# Side-chain replacements in a minibinder for replication factor A protein 3

The target was replication factor A protein 3 from Gigasporaceae, the small subunit of a complex that binds single-stranded DNA. The sequence used may cover just one domain.

Target sequence: MSSENPRSPRINSALRAKYRGETVRLIGKVLEASSKTAKLEASDKGQVQVVLKPGLDEPLNPESYIEVIGRVNDDLSIKEYNHLAIRDPFDLEAYDLAVQLWQRYPNIF

The site centred on the target's C-terminal helix and the tail that follows it, against which a helical minibinder of 92 residues was modelled.

Starting binder: SPAGRREHARLVREMMADLTQTLLKRHPGKSDEEIKQMAKKVLWILAGRMAVKAGVKDPAARERLQQAYYDAWMVHFPRVFRREVRRWKAAQ

The two are predicted to dock like this:
């Protein structure tokens, strides 16, 4: 039984099914965005729809990287609670391997 | 405890081996040095996960802890890496 808080698990697109109804963190590249939704490319290349929280004054920039914190909906979209900009170049393959390894080695991570 | 620390170290070495084999399998045309640098990138990210798990909230302190985990892993990683490359080449 996990009592881990307050850091929600970091996932890729494939792991969304495991975490339906839970709050997660997902890093992805913004492919498209409006005031209400965004489509991200996750670290495993899967596309993820995000329902953005209201009140965003500027649209997310395509080709930028963000980390979304939000709840995984039944349709595998993510309802955003918050997001963070990632400003530096980002190696998606290295990140995805890290995600896979911390899932595989729960007694380390 | 001493026993707990030994088991943790064993698991970390197992993870390093798994990572190395995964990269060798995915990137058969890359040199040993290129694979090593790719593995180090992943280990840096994983060290950050350790710092988050430790519950350190201050960003600067968390980064210092991440560096400390990474540096500790780098004491052993080169030996694990060389062993795994030898095993991979012997199996080809």
């Amino acid at each position: 039984m996990s009592s881990e808080n307050p850091r929600s698990p970091r996932i890729n697109s494939a792991l969304r099914a495991k975490y339906r109804g839970e709050t997660v963190r997902l890093i992805g590249k913004v492919l498209e965005a409006s005031s209400k939704t965004a489509k991200l490319e996750a670290s495993d290349k899967g596309q993820v729809q995000v329902v953005l929280k209201p009140g965003l004054d500027e649209p997310l920039n395509p080709e930028s990287y963000i980390e979304v914190i939000g709840r995984v909906n039944d349709d595998l979209s993510i309802k955003e609670y918050n997001h963070l900009a990632i400003r530096d170049p980002f190696d998606l393959e290295a990140y995805d391997l890290a995600v896979q390894l911390w899932q595989r080695y729960p007694n380390i991570f | 405890s001493p026993a707990g620390r030994r088991e943790h170290a064993r698991l970390v070495r197992e993870m390093m081996a798994d990572l190395t084999q995964t990269l060798l399998k995915r990137h058969p045309g890359k040199s040993d040095e290129e694979i090593k640098q790719m593995a180090k990138k992943v280990l840096w990210i994983l060290a950050g996960r350790m710092a988050v798990k430790a519950g350190v909230k201050d960003p600067a302190a968390r980064e210092r802890l991440q560096q400390a985990y990474y540096d500790a892993w780098m004491v052993h990683f080169p030996r694990v890496f060389r062993r795994e490359v030898r095993r991979w080449k012997a199996a080809q």

Binder helix 1 lay along target Leu97, Leu101, Tyr105 and Ile108, while helix 2 covered target Ala94, Ala98, Trp102 and Phe109. Salt bridges linked the binder to target Asp91, Glu93 and Arg104.

All structures and binding outcomes here were computed, and none was measured. Each variant was compared with its parent sequence, the best design up to that point.

## L11K/R62Q

With L11K/R62Q, predicted binding held steady. In binder helix 1, Lys11 touched target Ile108 as leucine had, probably through the hydrocarbon part of its side chain, and binder His8 also reached Ile108. In helix 3, Gln62 removed a positive charge near target Arg7 but found no lasting partner. Relieving that apparent repulsion brought no net benefit in this pairing, and neither replacement was kept.

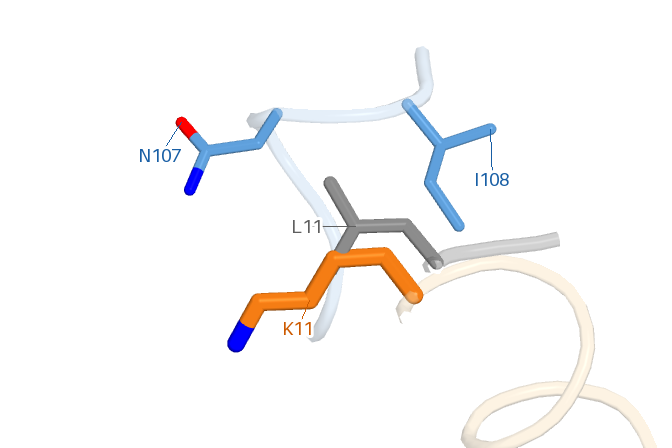
L11K near target Asn107 and Ile108, with the old side chain in gray, the new one in orange and target residues in blue. In every panel, a dashed line is a polar contact in that particular model; the text follows the consensus of the predictions, so the two can differ.

## D18E/W88Y

Carrying D18E/W88Y, the binder was expected to attach with equal firmness. Glu18, in helix 1, preserved aspartate's salt bridge to target Arg104 and hydrogen bond to Tyr105, and its longer side chain also reached Leu101. Binder position 88, in helix 3, stayed out of the interface with either ring. Elsewhere, binder Arg49 lost its hydrogen bond to the backbone of target Phe109. The parent sequence stood.

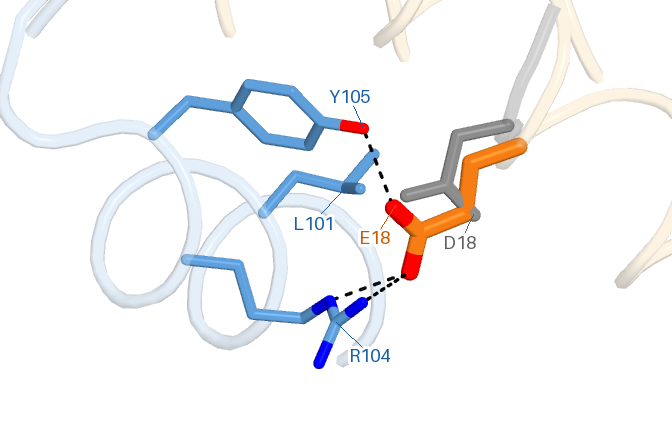
D18E beside target Leu101, Arg104 and Tyr105.

## L11I

My read of the prediction for L11I was that it probably made no real difference to affinity. Isoleucine kept leucine's contact with target Ile108 and added Tyr105. Since lysine had also been tolerated here, the position seemed undemanding. Leu11 was retained.

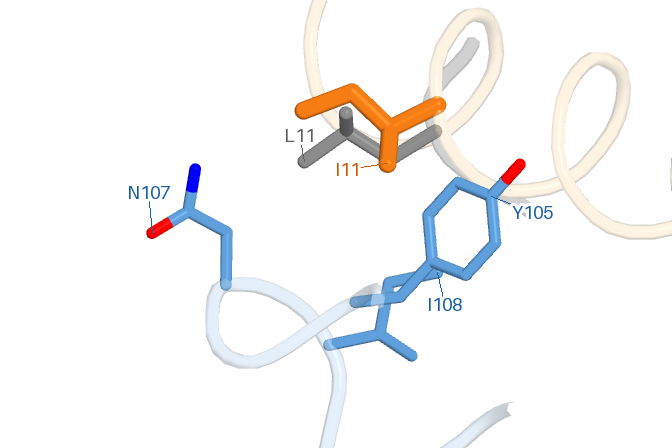
L11I with target Tyr105, Asn107 and Ile108.

## A3L

The model suggested that A3L enhanced recognition of the target. Ala3, in the binder's N-terminal loop, had made no persistent contact, whereas leucine reached target Asn107. The larger side chain may have helped by covering more of the target's tail. A3L entered the parent sequence.

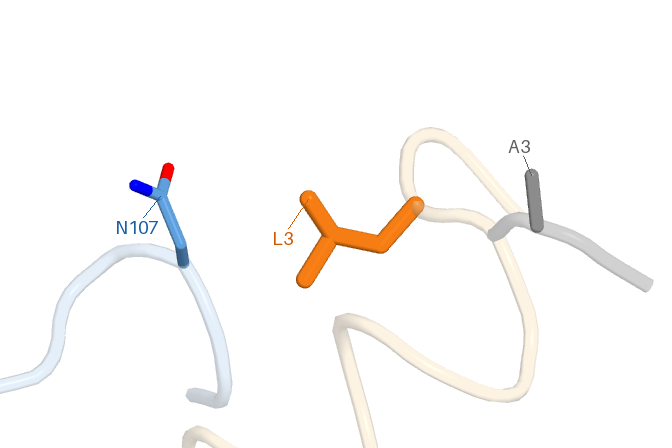
A3L near target Asn107, with the old binder laid onto the new pose.

## R49M

Relative to the parent sequence, R49M gave a better predicted binder. Arg49, in helix 2, had rested against target Trp102 and Phe109 and hydrogen-bonded to the Phe109 backbone. Methionine gave up Phe109, stayed on Trp102 and met target Arg10. Nearby, binder Met50 shifted from Ile108 to Trp102 and Lys53 lost its packing against Phe109, while binder Met15 and Ile45 gained contact with Ile108 and Tyr95, respectively.

A flexible, uncharged side chain plausibly suited a spot between an aromatic ring and a target arginine better than another positive charge did. R49M was carried forward.

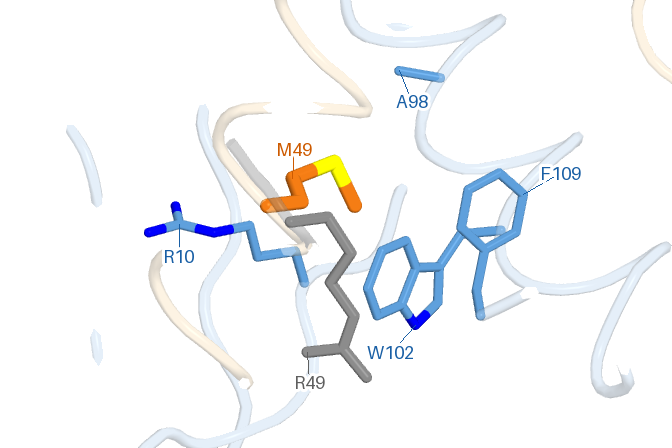
R49M among target Arg10, Ala98, Trp102 and Phe109.

## E14A

With E14A, computed binding was essentially unchanged. Glu14, in binder helix 1, had leaned against target Tyr105, while Ala14 formed a hydrogen bond to that residue through its backbone. The glutamate side chain appeared dispensable, but removing it offered no advantage, so it stayed.

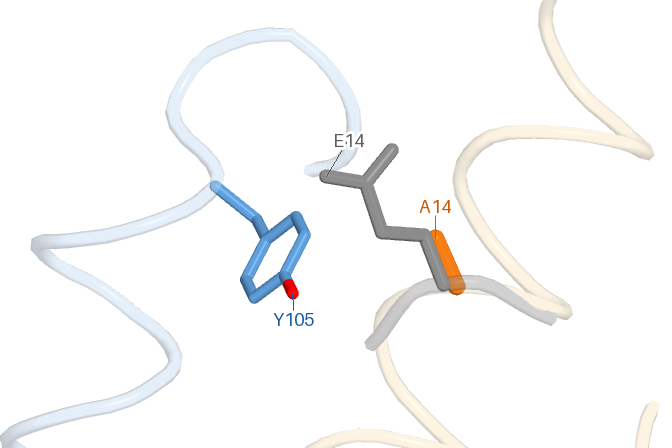
E14A next to target Tyr105.

## V52E/K53F

Carrying V52E/K53F, the binder was predicted to attach more firmly. Both positions lie toward the end of helix 2. Val52 had no stable contact in the parent sequence, but glutamate formed salt bridges with target Arg10 and Arg25 and lay against the latter. Phe53 kept lysine's contact with target Trp102 while giving up its hydrogen bond to the Phe109 backbone. Binder Leu11 also gained Asn107, and Met49 gained Ala98.

An acid facing arginines and a nonpolar ring beside tryptophan were both reasonable matches, and this variant could not separate their contributions. Both replacements joined the parent sequence.

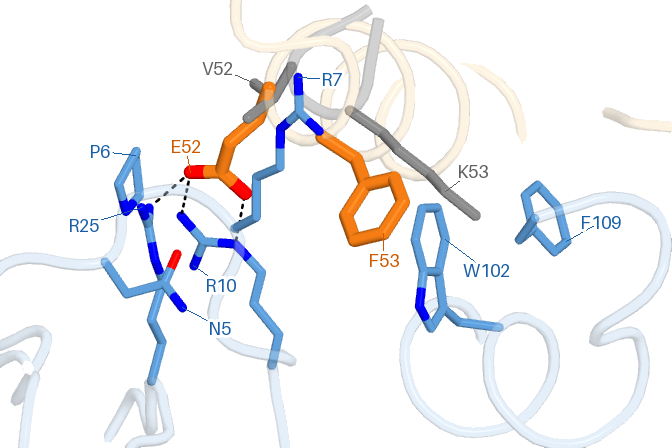
V52E/K53F with target residues including Arg7, Arg10, Arg25, Trp102 and Phe109.

## F53L

For F53L, I read the prediction as probably no real change in affinity. Leucine contacted target Trp102 just as phenylalanine had, suggesting that an aromatic ring was not required at binder position 53. Phe53 remained.

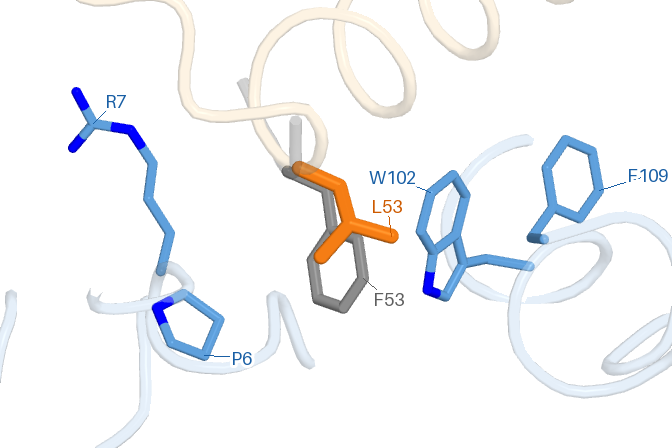
F53L near target Pro6, Arg7, Trp102 and Phe109.

## V42F

The model indicated that V42F severely hindered recognition of the target. Val42, in binder helix 2, had nestled against target Ala94, Leu97 and Ala98. Phenylalanine retained Leu97 and Ala98 but exchanged Ala94 for Leu101. Although binder Asp18 gained packing against Arg104, binder Arg26 lost both its Glu93 salt bridge and its Leu97 contact, and Leu11 lost Asn107.

The target's alanines let the helices approach closely, so a bulky ring probably disturbed their fit, with effects well beyond position 42. Valine was kept.

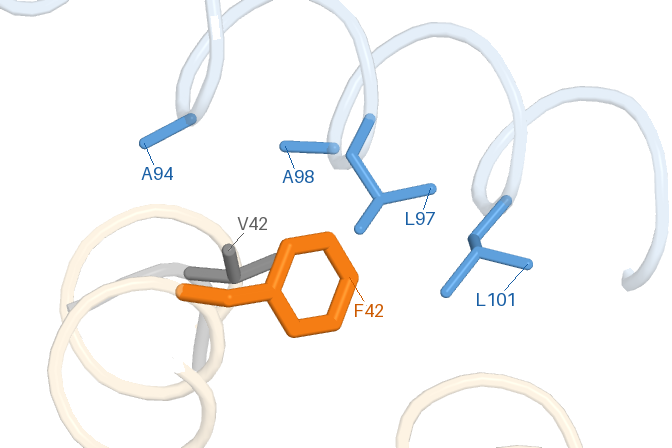
V42F against target Ala94, Leu97, Ala98 and Leu101.

## E14A on the V52E/K53F background

Relative to the updated parent sequence, E14A gave an equivalent predicted binder. Ala14 now only grazed target Tyr105, without the backbone hydrogen bond seen earlier. Losing most of glutamate's contact had no evident cost, and the parent sequence was unchanged.

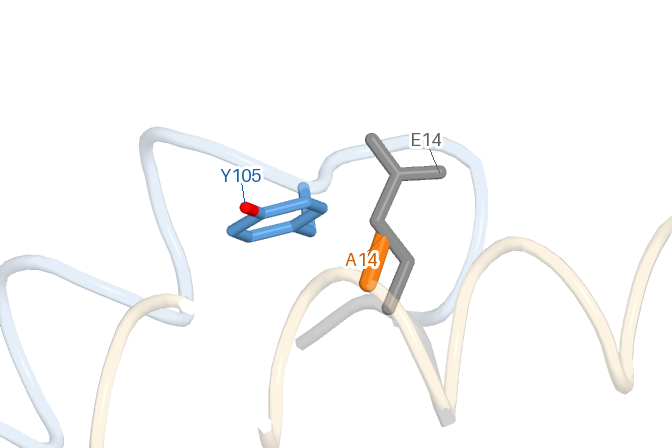
E14A and target Tyr105 on the updated background.

## K41H

With K41H, modelled binding stayed level. Histidine, in binder helix 2, preserved lysine's contacts with target Asp91 and Ala94 but not the salt bridge to Asp91. That charge pair may have contributed little, as is common for salt bridges exposed to water. The replacement was not adopted.

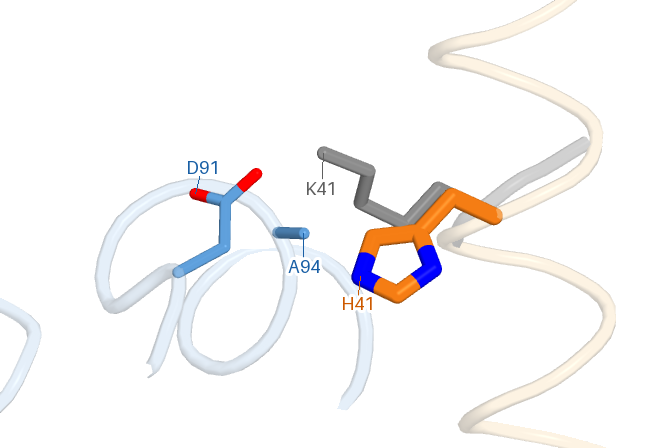
K41H beside target Asp91 and Ala94.

## M50I/G55Q

Carrying M50I/G55Q, the binder was expected to hold the target about as firmly as before. Ile50, in helix 2, took over methionine's contacts with target Trp102 and Phe109. In the following loop, Gln55 just brushed target Glu4 and Arg7, where glycine had made no lasting contact. The nonpolar character of the interface was preserved with little added, and neither replacement was kept.

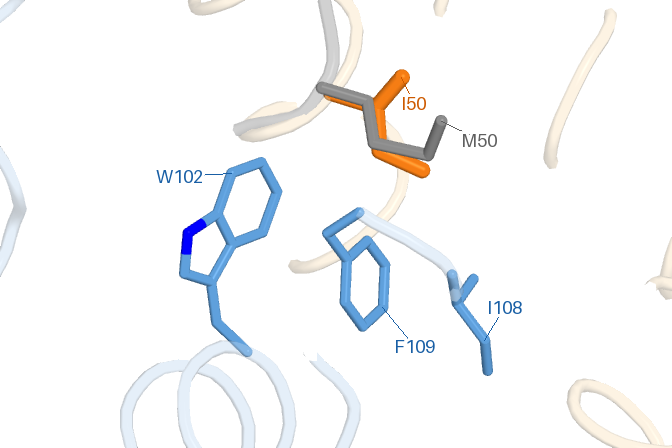
M50I with target Trp102, Ile108 and Phe109.

## D18V

My reading of the model for D18V was that affinity probably stayed the same. Valine touched target Arg104 but lost aspartate's salt bridge to it, along with the hydrogen bond and packing against Tyr105. The contacts alone did not explain why this cost so little. Together with D18E, it suggested that binder position 18 was permissive. Asp18 stayed.

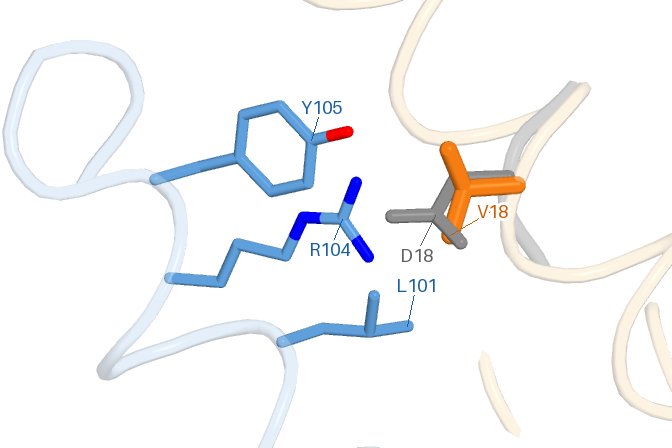
D18V near target Leu101, Arg104 and Tyr105.

## W73Y

The model suggested that W73Y did not affect recognition of the target. Trp73, in binder helix 3, had rested on target Phe109, which the smaller tyrosine only skimmed. Binder Leu11 also lost Asn107. Neither contact appeared essential, and tryptophan was retained.

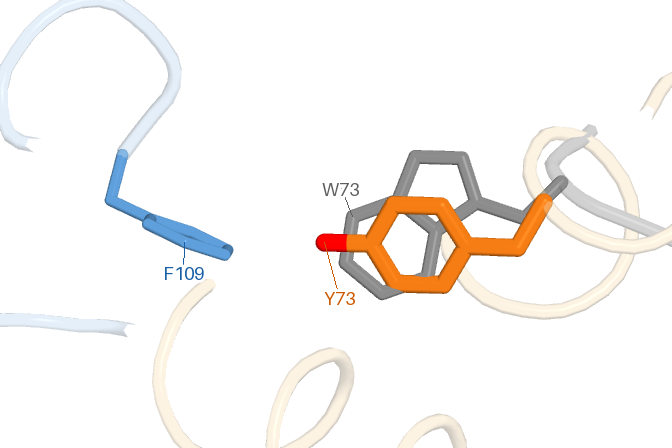
W73Y next to target Phe109.

## E14Q/F53L

Relative to the parent sequence, E14Q/F53L produced a comparable binder in the predictions. Gln14 kept glutamate's contact with target Tyr105 without its charge. Leu53 stayed on target Trp102 and this time also touched Arg7. The result agreed with the earlier tolerance at both positions, and the pair was not carried forward.

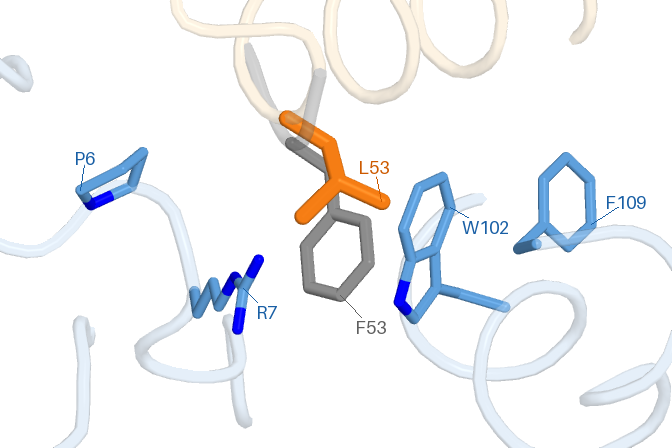
F53L, from the E14Q/F53L variant, with target Pro6, Arg7, Trp102 and Phe109.

## E14D

With E14D, predicted binding remained about the same. The shorter acid made only marginal contact with target Tyr105. Alanine, glutamine and aspartate had now all matched glutamate, implying that neither length nor charge mattered much at binder position 14. Glu14 was left in place.

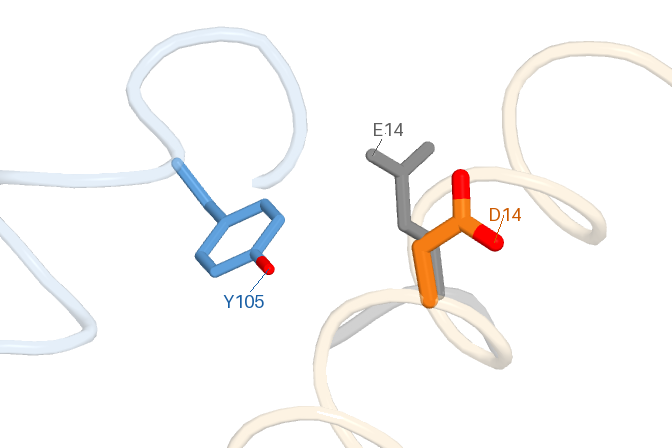
E14D beside target Tyr105.

## M50A

Carrying M50A, the binder was predicted to attach with much the same firmness. Alanine scarcely reached target Trp102 and Phe109, both of which methionine had covered, while binder His8 gained a hydrogen bond to the Ile108 backbone. That bond may have compensated, or binder Leu46 may have covered those rings well enough already. Met50 was kept.

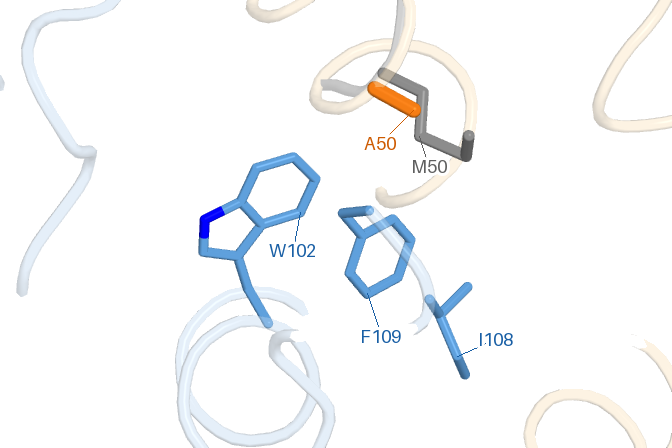
M50A near target Trp102, Ile108 and Phe109.

## The final design

The best design was A3L/R49M/V52E/K53F. It was predicted to bind far better than the starting binder, and its interface was modelled with confidence.

Final binder: SPLGRREHARLVREMMADLTQTLLKRHPGKSDEEIKQMAKKVLWILAGMMAEFAGVKDPAARERLQQAYYDAWMVHFPRVFRREVRRWKAAQ

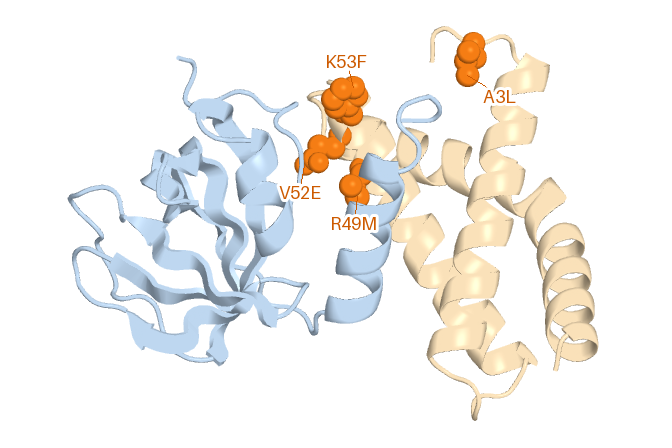
The final complex, with the target in pale blue, the binder in pale orange and the side chains that differ from the start as orange spheres.

## What the predictions favored

The modelled interface rested on a nonpolar core. Binder Val42, Ile45 and Leu46 covered the target helix around Ala94, Ala98 and Trp102, while Val12, Met15, Leu19 and Leu23 lined the strip running from target Ile108 to Leu97. Of these, only position 42 was varied, and there the predictions strongly favored compact valine over phenylalanine.

The predicted gains came around that core. They favored methionine over arginine at binder position 49, beside target Trp102 and Arg10. They also favored an acid at 52, facing Arg10 and Arg25, combined with a nonpolar residue at 53, where leucine served as well as phenylalanine. Leucine at position 3 helped too, although its Asn107 contact did not persist in the final model.

Binder positions 11, 14, 18, 41, 50 and 73 tolerated the replacements tried, even some that removed a salt bridge or most of a side chain, but offered no gain. The predictions argued against a positive charge at position 49 and, above all, against bulk at position 42, where the binder sat close against the target's alanines.